# Editing a minibinder against a Flavobacteriia plasmid stabilization system protein

The starting design is a helical minibinder of 84 residues that rests its first and fifth helices against its target, a plasmid stabilization system protein from Flavobacteriia.

Target sequence: MDFELKLTLDVEAQIEIEKAIEYYETLQEGLGREFYYYLEGYFKTLQLGNVFFQIKRKPVFRELALKRFPYVIIYEHIEDEIYIYSVFNTQQNPKKKKRH

Starting binder: QSAQSGRYRRFFRRRFGDSTDREAIIAAVEEIFREVFGDEYEEEVEQLPRKSNAEIVEIFERRLGSLSYAEAFRARAAIAVLQQ

Modelled complex:
């Protein structure tokens, strides 16, 4: 239960991460690297598995929002693995157009 | 287009298997519907087998704006499988 879970990135999630890194690097030298290390910290937290083992609920599919960047990790925990399906940019989501 | 991306099909296959039988697909879509919209819509879920794929897709699409990101992902996975 305290073992580190295997984490797998979907190929399209990898592409999303690379695009985010490139984008932030255009804004400021080194910011893309900062984004990556910050995101990697979230991946390591998911690999500890504590949230799933403490929550005995039906939903297998989860989301985890980054606090410092407008992205959401969309993932599943299946047995001993974490599958990252998307690192989604929430500021380009059409359903957010309803803001003022 | 992200609706045609393989990630939704990979999710669906990993979660529900790779059957192409409509009855199996609709059963999986019913499970997604309950996960996304909750148990208070059971009468609507029971009607899904009687609806066309296009009708079911419209139900999900109409409601996407009210969903969390993970719920929307699951809804889009159901849409993708029904449109193939």
């Amino acid at each position: 239960m305290d073992f580190e879970l295997k984490l797998t990135l979907d190929v399209e999630a990898q592409i999303e991460i690379e695009k985010a890194i490139e984008y932030y690097e255009t804004l400021q030298e080194g910011l893309g690297r900062e984004f990556y290390y910050y995101l990697e910290g979230y991946f390591k937290t998911l690999q500890l598995g504590n949230v799933f083992f403490q929550i005995k609920r039906k939903p297998v599919f989860r989301e985890l929002a980054l606090k410092r960047f407008p992205y959401v990790i969309i993932y599943e925990h299946i047995e001993d693995e974490i599958y990252i399906y998307s690192v989604f940019n929430t500021q380009q989501n059409p359903k957010k157009k309803k803001r003022h | 287009q992200s609706a045609q991306s393989g990630r939704y099909r990979r999710f669906f296959r990993r979660r529900f298997g790779d059957s192409t039988d409509r009855e199996a697909i609709i059963a999986a879509v019913e499970e997604i519907f309950r996960e996304v919209f909750g148990d208070e819509y059971e009468e609507e879920v029971e009607q899904l087998p009687r609806k066309s794929n296009a009708e079911i897709v419209e139900i999900f699409e109409r409601r996407l704006g009210s969903l969390s990101y993970a719920e929307a992902f699951r809804a889009r996975a159901a849409i993708a499988v029904l449109q193939q």

On binder helix 1, R7 and R10 meet an acidic patch formed by target D10, E12 and E16, while F11 and R14 lie against the strand bearing target Y83 and Y85. On helix 5, Y69 and A70 make backbone hydrogen bonds with target E63, and F73 covers target I74 and Y85.

All structures and binding effects here come from computation rather than measurement. Each step edits the binder, beginning from the best design so far, called the parent.

## 1. F11Y and R14M

Binder F11 rests on target E76 and Y85, and R14 on target I78 and Y83. Do F11Y and R14M make the binder stick better?

No, predicted binding is far worse, and the parent stays. The variant has no reliable placement on the target, so neither the added hydroxyl nor the lost charge can be singled out.

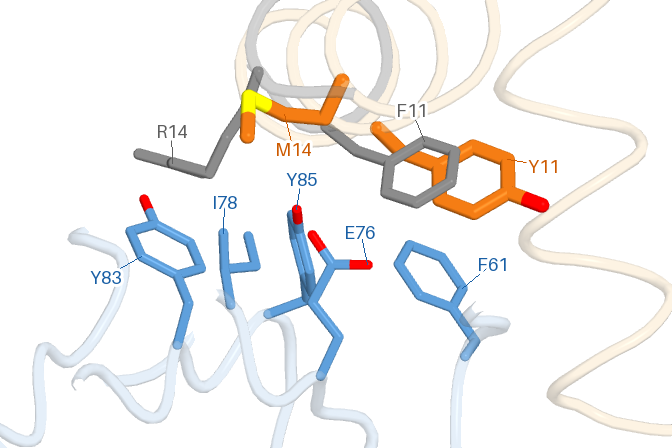
Binder edits F11Y and R14M near target E76, I78, Y83 and Y85, with old side chains gray, new ones orange and target residues blue. Only one of the repeated predictions is pictured each time, with dashes for its possible hydrogen bonds; a bond that most other predictions lack is treated as absent in the text.

## 2. R7E and Y69N

Binder R7 forms salt bridges with target E12 and E16 and hydrogen bonds with Y85 and S86. Binder Y69 lies against target E63, V72, F88, T90 and K95. With R7E and Y69N, is binding stronger or weaker?

Much weaker, by prediction, and both edits are dropped. No dependable pose emerges. Glutamate plausibly repels the acidic patch, and asparagine lacks the ring's broad surface, but their effects cannot be separated.

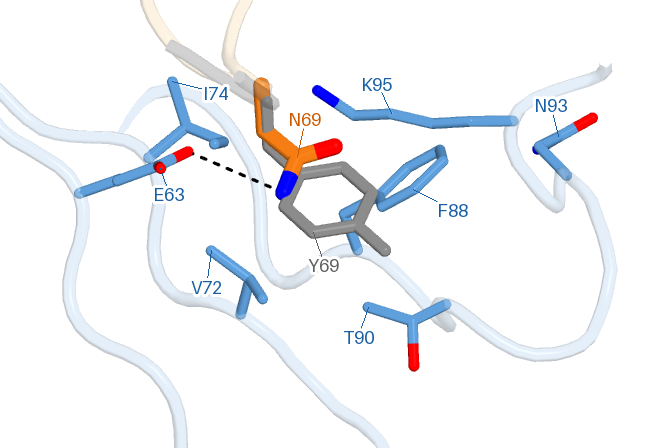
Binder edit Y69N among target E63, V72, F88, T90 and K95.

## 3. R10E

Binder R10 pairs its charge with target D10 and E12. Does R10E damage binding?

It does; predicted binding suffers, so R10 stays. The new contacts are uncertain, but placing a carboxylate beside two others probably turns attraction into repulsion.

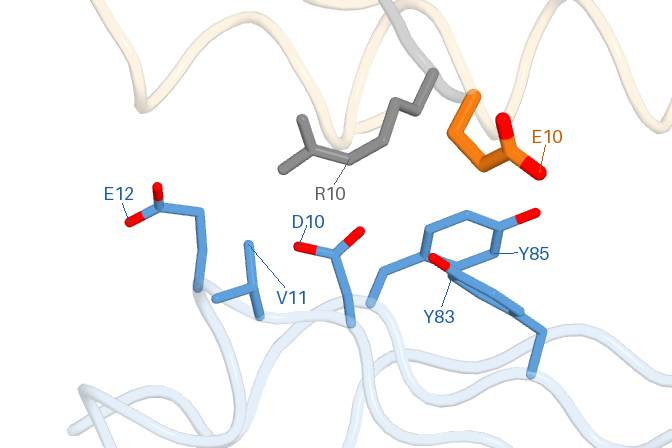
Binder edit R10E beside target D10, V11 and E12.

## 4. S5K and R10K

Binder S5 hydrogen-bonds to target E12, and R10 bridges target D10 and E12. Do S5K and R10K weaken or strengthen binding?

They are predicted to weaken it and are discarded. Binder K5 finds no lasting partner, K10 pairs only with target D10, and binder R7 loses its salt bridge to target E12. Lysine may span several acids less well than arginine's broad tip, though either edit could be responsible.

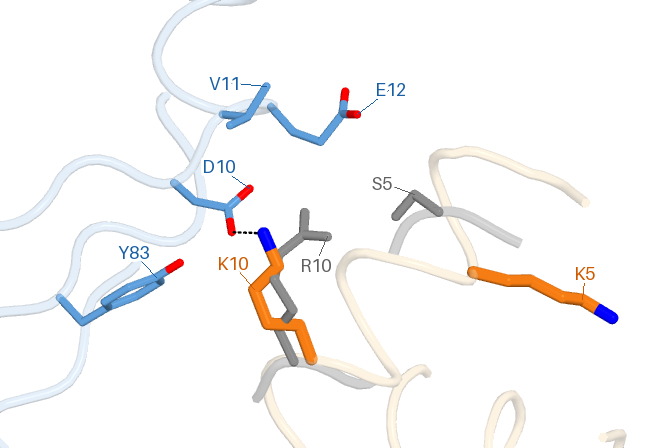
Binder edits S5K and R10K near target D10 and E12.

## 5. R14Y and F73I

Binder R14 leans on target I78 and Y83, and F73 on target I74 and Y85. Would R14Y with F73I damage the interface?

Yes, binding is expected to suffer badly, and the parent stands. No trustworthy pose is found. A rigid ring may fit poorly at 14, or isoleucine may cover too little surface at 73.

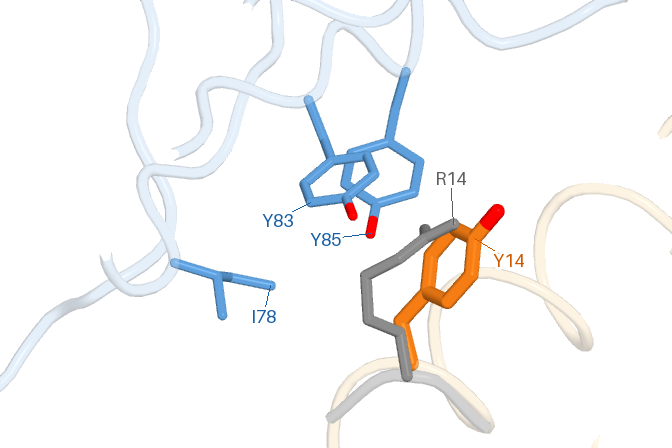
Binder edit R14Y, laid onto the parent's pose, with target I78, Y83 and Y85.

## 6. R74Q and A80V

Binder R74 and A80, both on helix 5, have no stable contact with the target. If R74Q and A80V are introduced, is binding predicted to drop?

No, it is predicted to rise, and both edits enter the parent. The pose shifts: Q74 settles against target F61, binder R76 reaches target H100, and V80 has no regular partner. Neutral glutamine may sit more comfortably by that ring, but valine could also contribute indirectly.

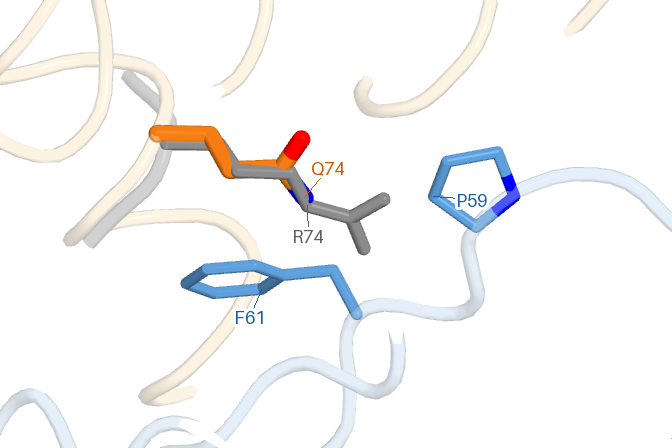
Binder edit R74Q beside target P59 and F61.

## 7. A78V

Binder A78, on helix 5, makes no lasting target contact. Does A78V help the binder stick?

No, predicted binding stays roughly where it was, and the parent is unchanged. Valine does not engage the target either, which probably explains the indifference.

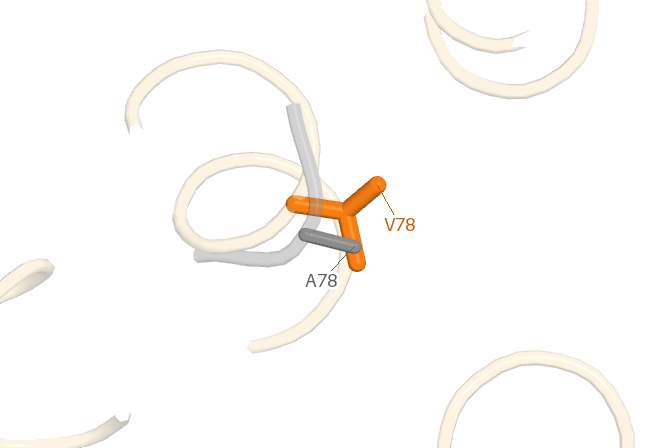
Binder edit A78V, with no target residue near enough to draw.

## 8. E30Q and S68K

Binder E30, on helix 2, has no regular target partner, and loop residue S68 now only grazes target E63. Is binding stronger or weaker with E30Q and S68K?

Neither; it is computed to be about equal, and the edits are not kept. Q30 stays unengaged and K68 merely brushes target E63. Binder R76 leaves target H100 at little apparent cost.

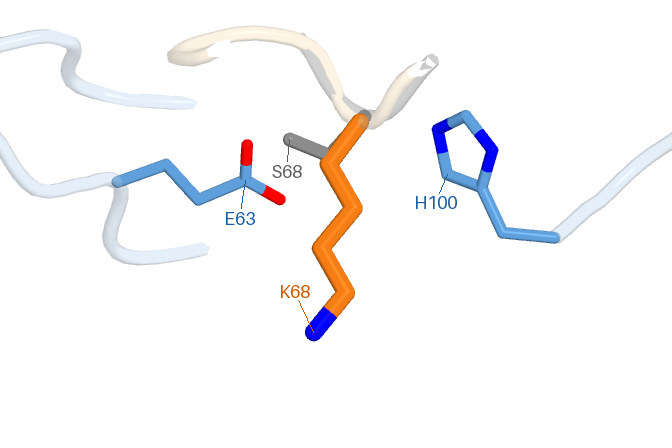
Binder edit S68K with target E63 and H100.

## 9. R10M and Y69S

Binder R10 now pairs with target D10 alone. Binder Y69 has a backbone hydrogen bond with target E63 and also covers V72, I74, F88 and T90. Do R10M and Y69S damage binding?

They do; modelled binding suffers greatly, and both are rejected. M10 trades the salt bridge for contact with target Y83, and S69 retains only target F88. Binder R14, A70 and R76 also lose contacts. The missing charge and missing ring may both matter.

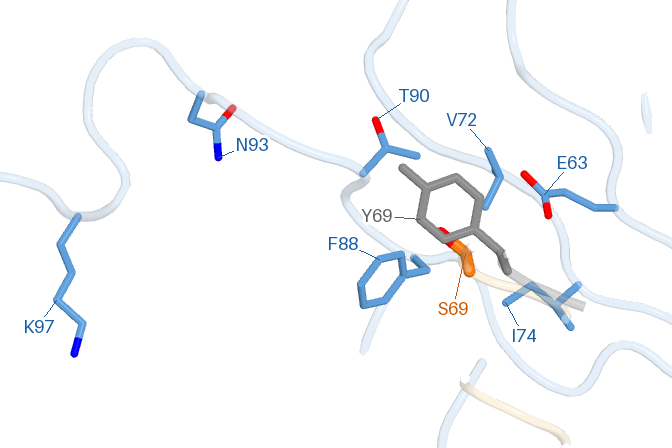
Binder edit Y69S among target E63, V72, I74, F88 and T90.

## 10. R7W

Binder R7 bridges target E12 and E16 and hydrogen-bonds to target S86 and the Y85 backbone. Does R7W weaken or strengthen binding?

It sharply weakens predicted binding, so R7 stays. The variant cannot be placed with confidence. Bulky, neutral tryptophan presumably cannot replace arginine's combination of positive charge and hydrogen-bond donors.

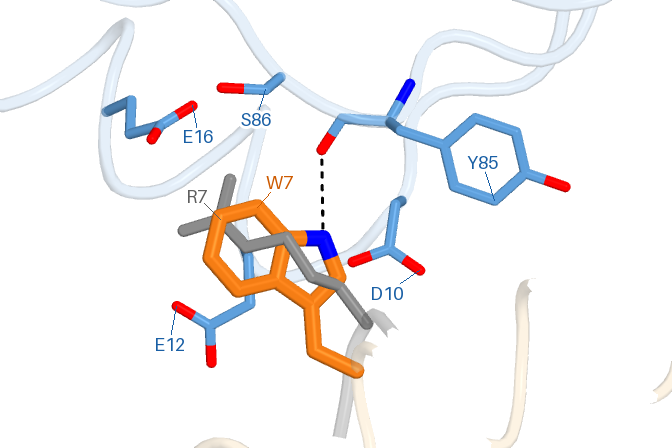
Binder edit R7W near target E12, E16, Y85 and S86.

## 11. R14K and I79N

Binder R14 now forms a salt bridge with target E81, rests on Y83 and hydrogen-bonds to Y85. Binder I79, on helix 5, skims target H100. Would R14K with I79N harm the interface?

Yes, binding is expected to suffer severely, and the parent remains. With no reliable pose, the cause is uncertain. Lysine keeps the charge but may miss arginine's hydrogen bonding, while asparagine could unsettle helix 5.

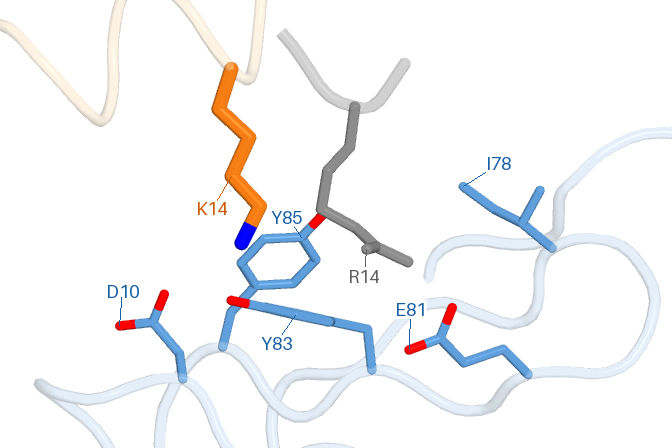
Binder edit R14K, laid onto the parent's pose, with target E81, Y83 and Y85.

## 12. E61A

Binder E61, on helix 4, makes only glancing contact with target H100. Supposing E61A is introduced, is binding predicted to drop?

Yes, it is predicted to drop steeply, and the glutamate is retained. No convincing pose remains. So faint a contact does not explain the loss; the glutamate may instead support the binder's own structure.

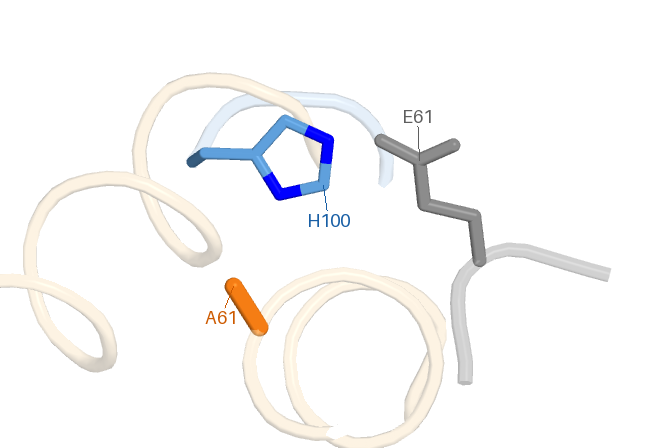
Binder edit E61A, laid onto the parent's pose, near target H100.

## 13. E35Q

Binder E35, on helix 2, just brushes target F61. Does E35Q give the binder a better grip?

No, computed binding hardly moves, and the edit is left behind. Q35 has no persistent target contact, while binder A70 and R76 lose contact with target R62 and H100, respectively. These contacts seem to contribute little.

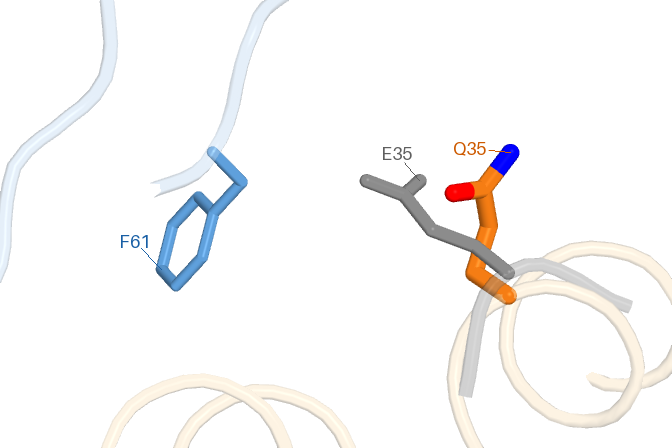
Binder edit E35Q near target F61.

## 14. A70M

Binder A70 nestles against target F61, R62 and E63, making a backbone hydrogen bond with E63. Which describes binding after A70M, stronger or weaker?

Weaker, in the prediction, so alanine stays. Methionine additionally reaches target I74, but the pose shifts and binder positions 69 and 70 both lose their backbone bonds with target E63. Binder R15 loses a salt bridge to target E76, and R14 trades its hydrogen bond with target Y85 for packing. The extra bulk probably prevents a close backbone approach.

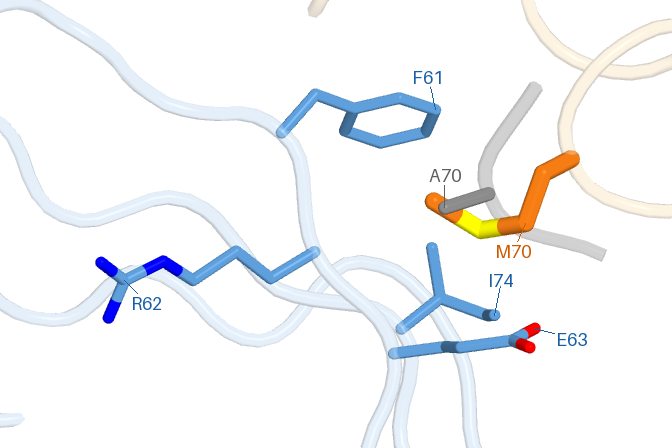
Binder edit A70M against target F61, R62, E63 and I74.

## 15. G6A and S68K

Binder G6, on helix 1, has no stable target contact in this parent, and S68 grazes target E63. Do G6A and S68K damage binding?

They don't; predicted binding improves, and both are carried forward. A6 stays unengaged, and K68 lightly touches target E63 and K95. Binder R7 gains contact with target D10 but loses its E12 salt bridge and S86 hydrogen bond, and binder R76 leaves target H100.

These contacts do not readily explain the gain. Alanine may stabilize helix 1, which would fit the level result for S68K with E30Q, but G6A is not tested alone.

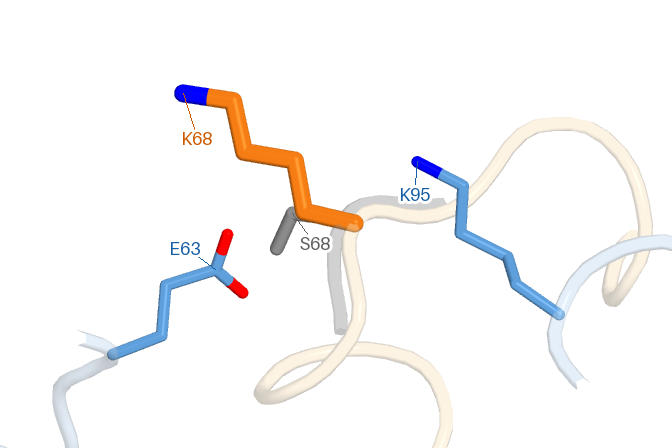
Binder edit S68K near target E63 and K95.

## 16. K68R

Binder K68 only skims target E63 and K95. Does K68R weaken or strengthen binding?

Neither; modelled binding is steady, and lysine stays. Arginine lies against target E63 and forms a salt bridge with it, while binder Y69 loses contact with target I74. The gain and loss may cancel, or the bridge may be worth little.

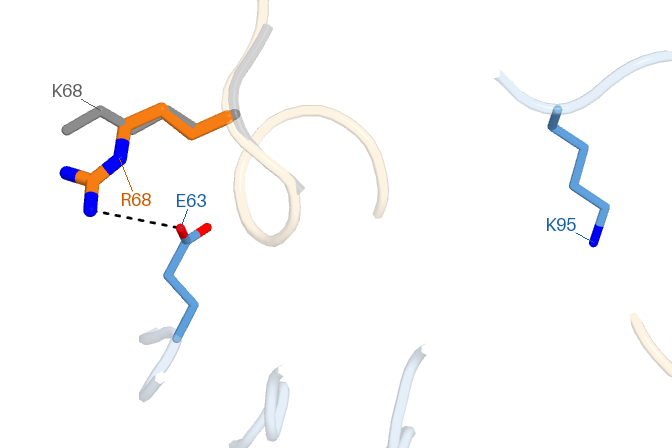
Binder edit K68R beside target E63 and K95.

## 17. Y41F

Binder Y41 sits in a loop without a regular target partner. Would Y41F damage the interface?

No, binding is expected to hold, and the parent is kept. Phenylalanine is likewise unengaged, suggesting that the interface has no need of this hydroxyl.

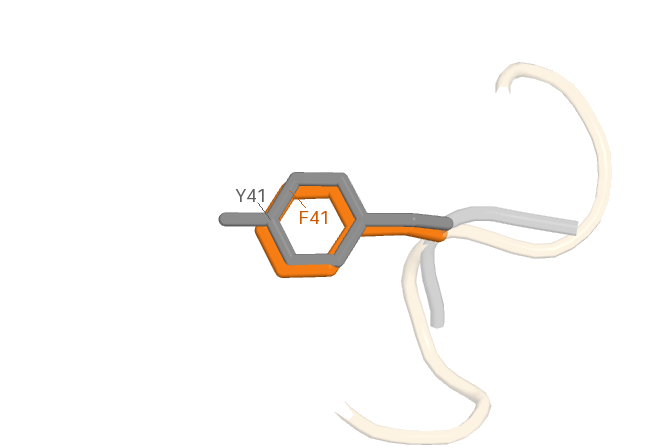
Binder edit Y41F, with no target residue close enough to show.

## 18. L64E

Binder L64, on helix 4, makes marginal contact with target K95. With L64E in place, is binding predicted to drop?

No, it is predicted to rise, and this variant becomes the parent. E64 forms no lasting target contact, so direct contacts offer no explanation. Longer-range attraction to the target's lysine- and arginine-bearing tail is one possibility.

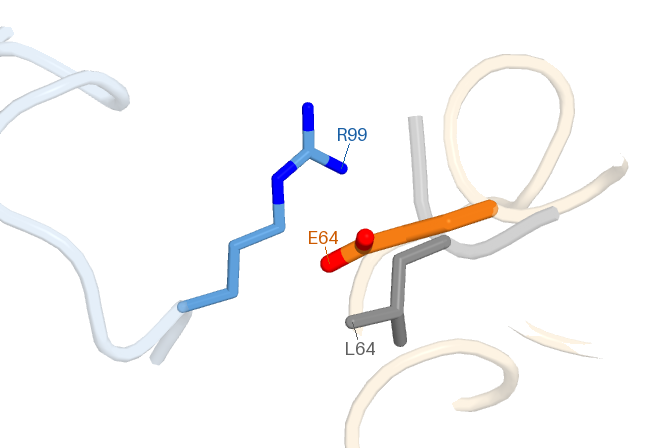
Binder edit L64E near target R99.

## 19. R10I

Binder R10 holds a salt bridge with target D10. Does R10I make the binder stick better?

No, it makes predicted binding far worse, and arginine stays. Isoleucine rests on target Y83, and binder R7 regains its hydrogen bond to target S86. Neither appears to make up for the lost salt bridge.

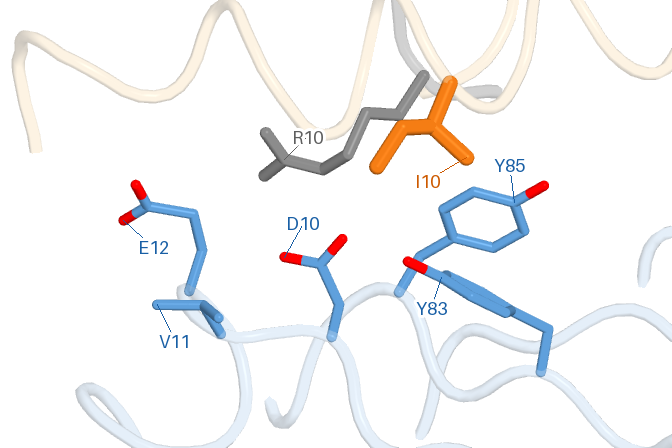
Binder edit R10I near target D10, E12 and Y83.

## The best design and what the target wants

The best design carries G6A, L64E, S68K, R74Q and A80V. It is predicted to bind far better than the start, with a confidently modelled interface.

Final binder: QSAQSARYRRFFRRRFGDSTDREAIIAAVEEIFREVFGDEYEEEVEQLPRKSNAEIVEIFERREGSLKYAEAFQARAAIVVLQQ

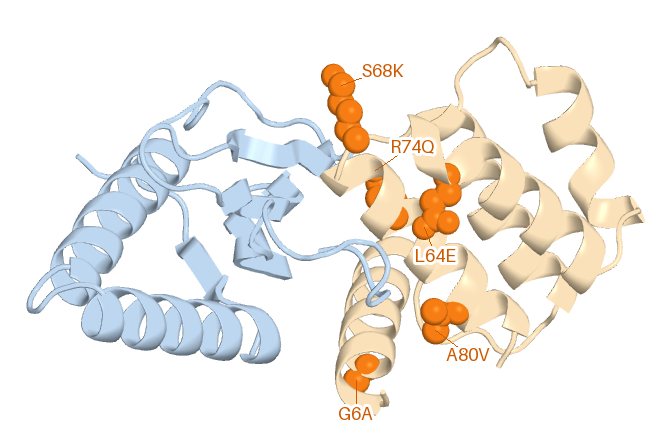
The whole final complex, with the target pale blue, the binder pale orange and side chains that differ from the start as orange spheres.

The predictions favor arginines along binder helix 1, facing the target's acids. R7 pairs with target E16 and bonds to the Y85 backbone, and R10 pairs with target D10; single edits support both. Binder R14 links target E81, Y83 and Y85, and R15 pairs with target E76, though R14 is changed only alongside other edits and R15 is untested.

Aromatic binder residues cover the target's strands: F11 and F73 around target F61 and Y85, and Y69 over target V72 and F88. Their support also comes only from paired edits. Binder position 70 appears to need a small side chain, preserving the backbone bonds with target E63, while Q74 rests on target F61.

The predictions argue against acidic or hydrophobic replacements for the interface arginines, against assuming lysine can stand in for them, and against shrinking binder Y69 or enlarging A70. They also favor glutamate at binder positions 61 and 64, even though neither makes a firm contact with the target.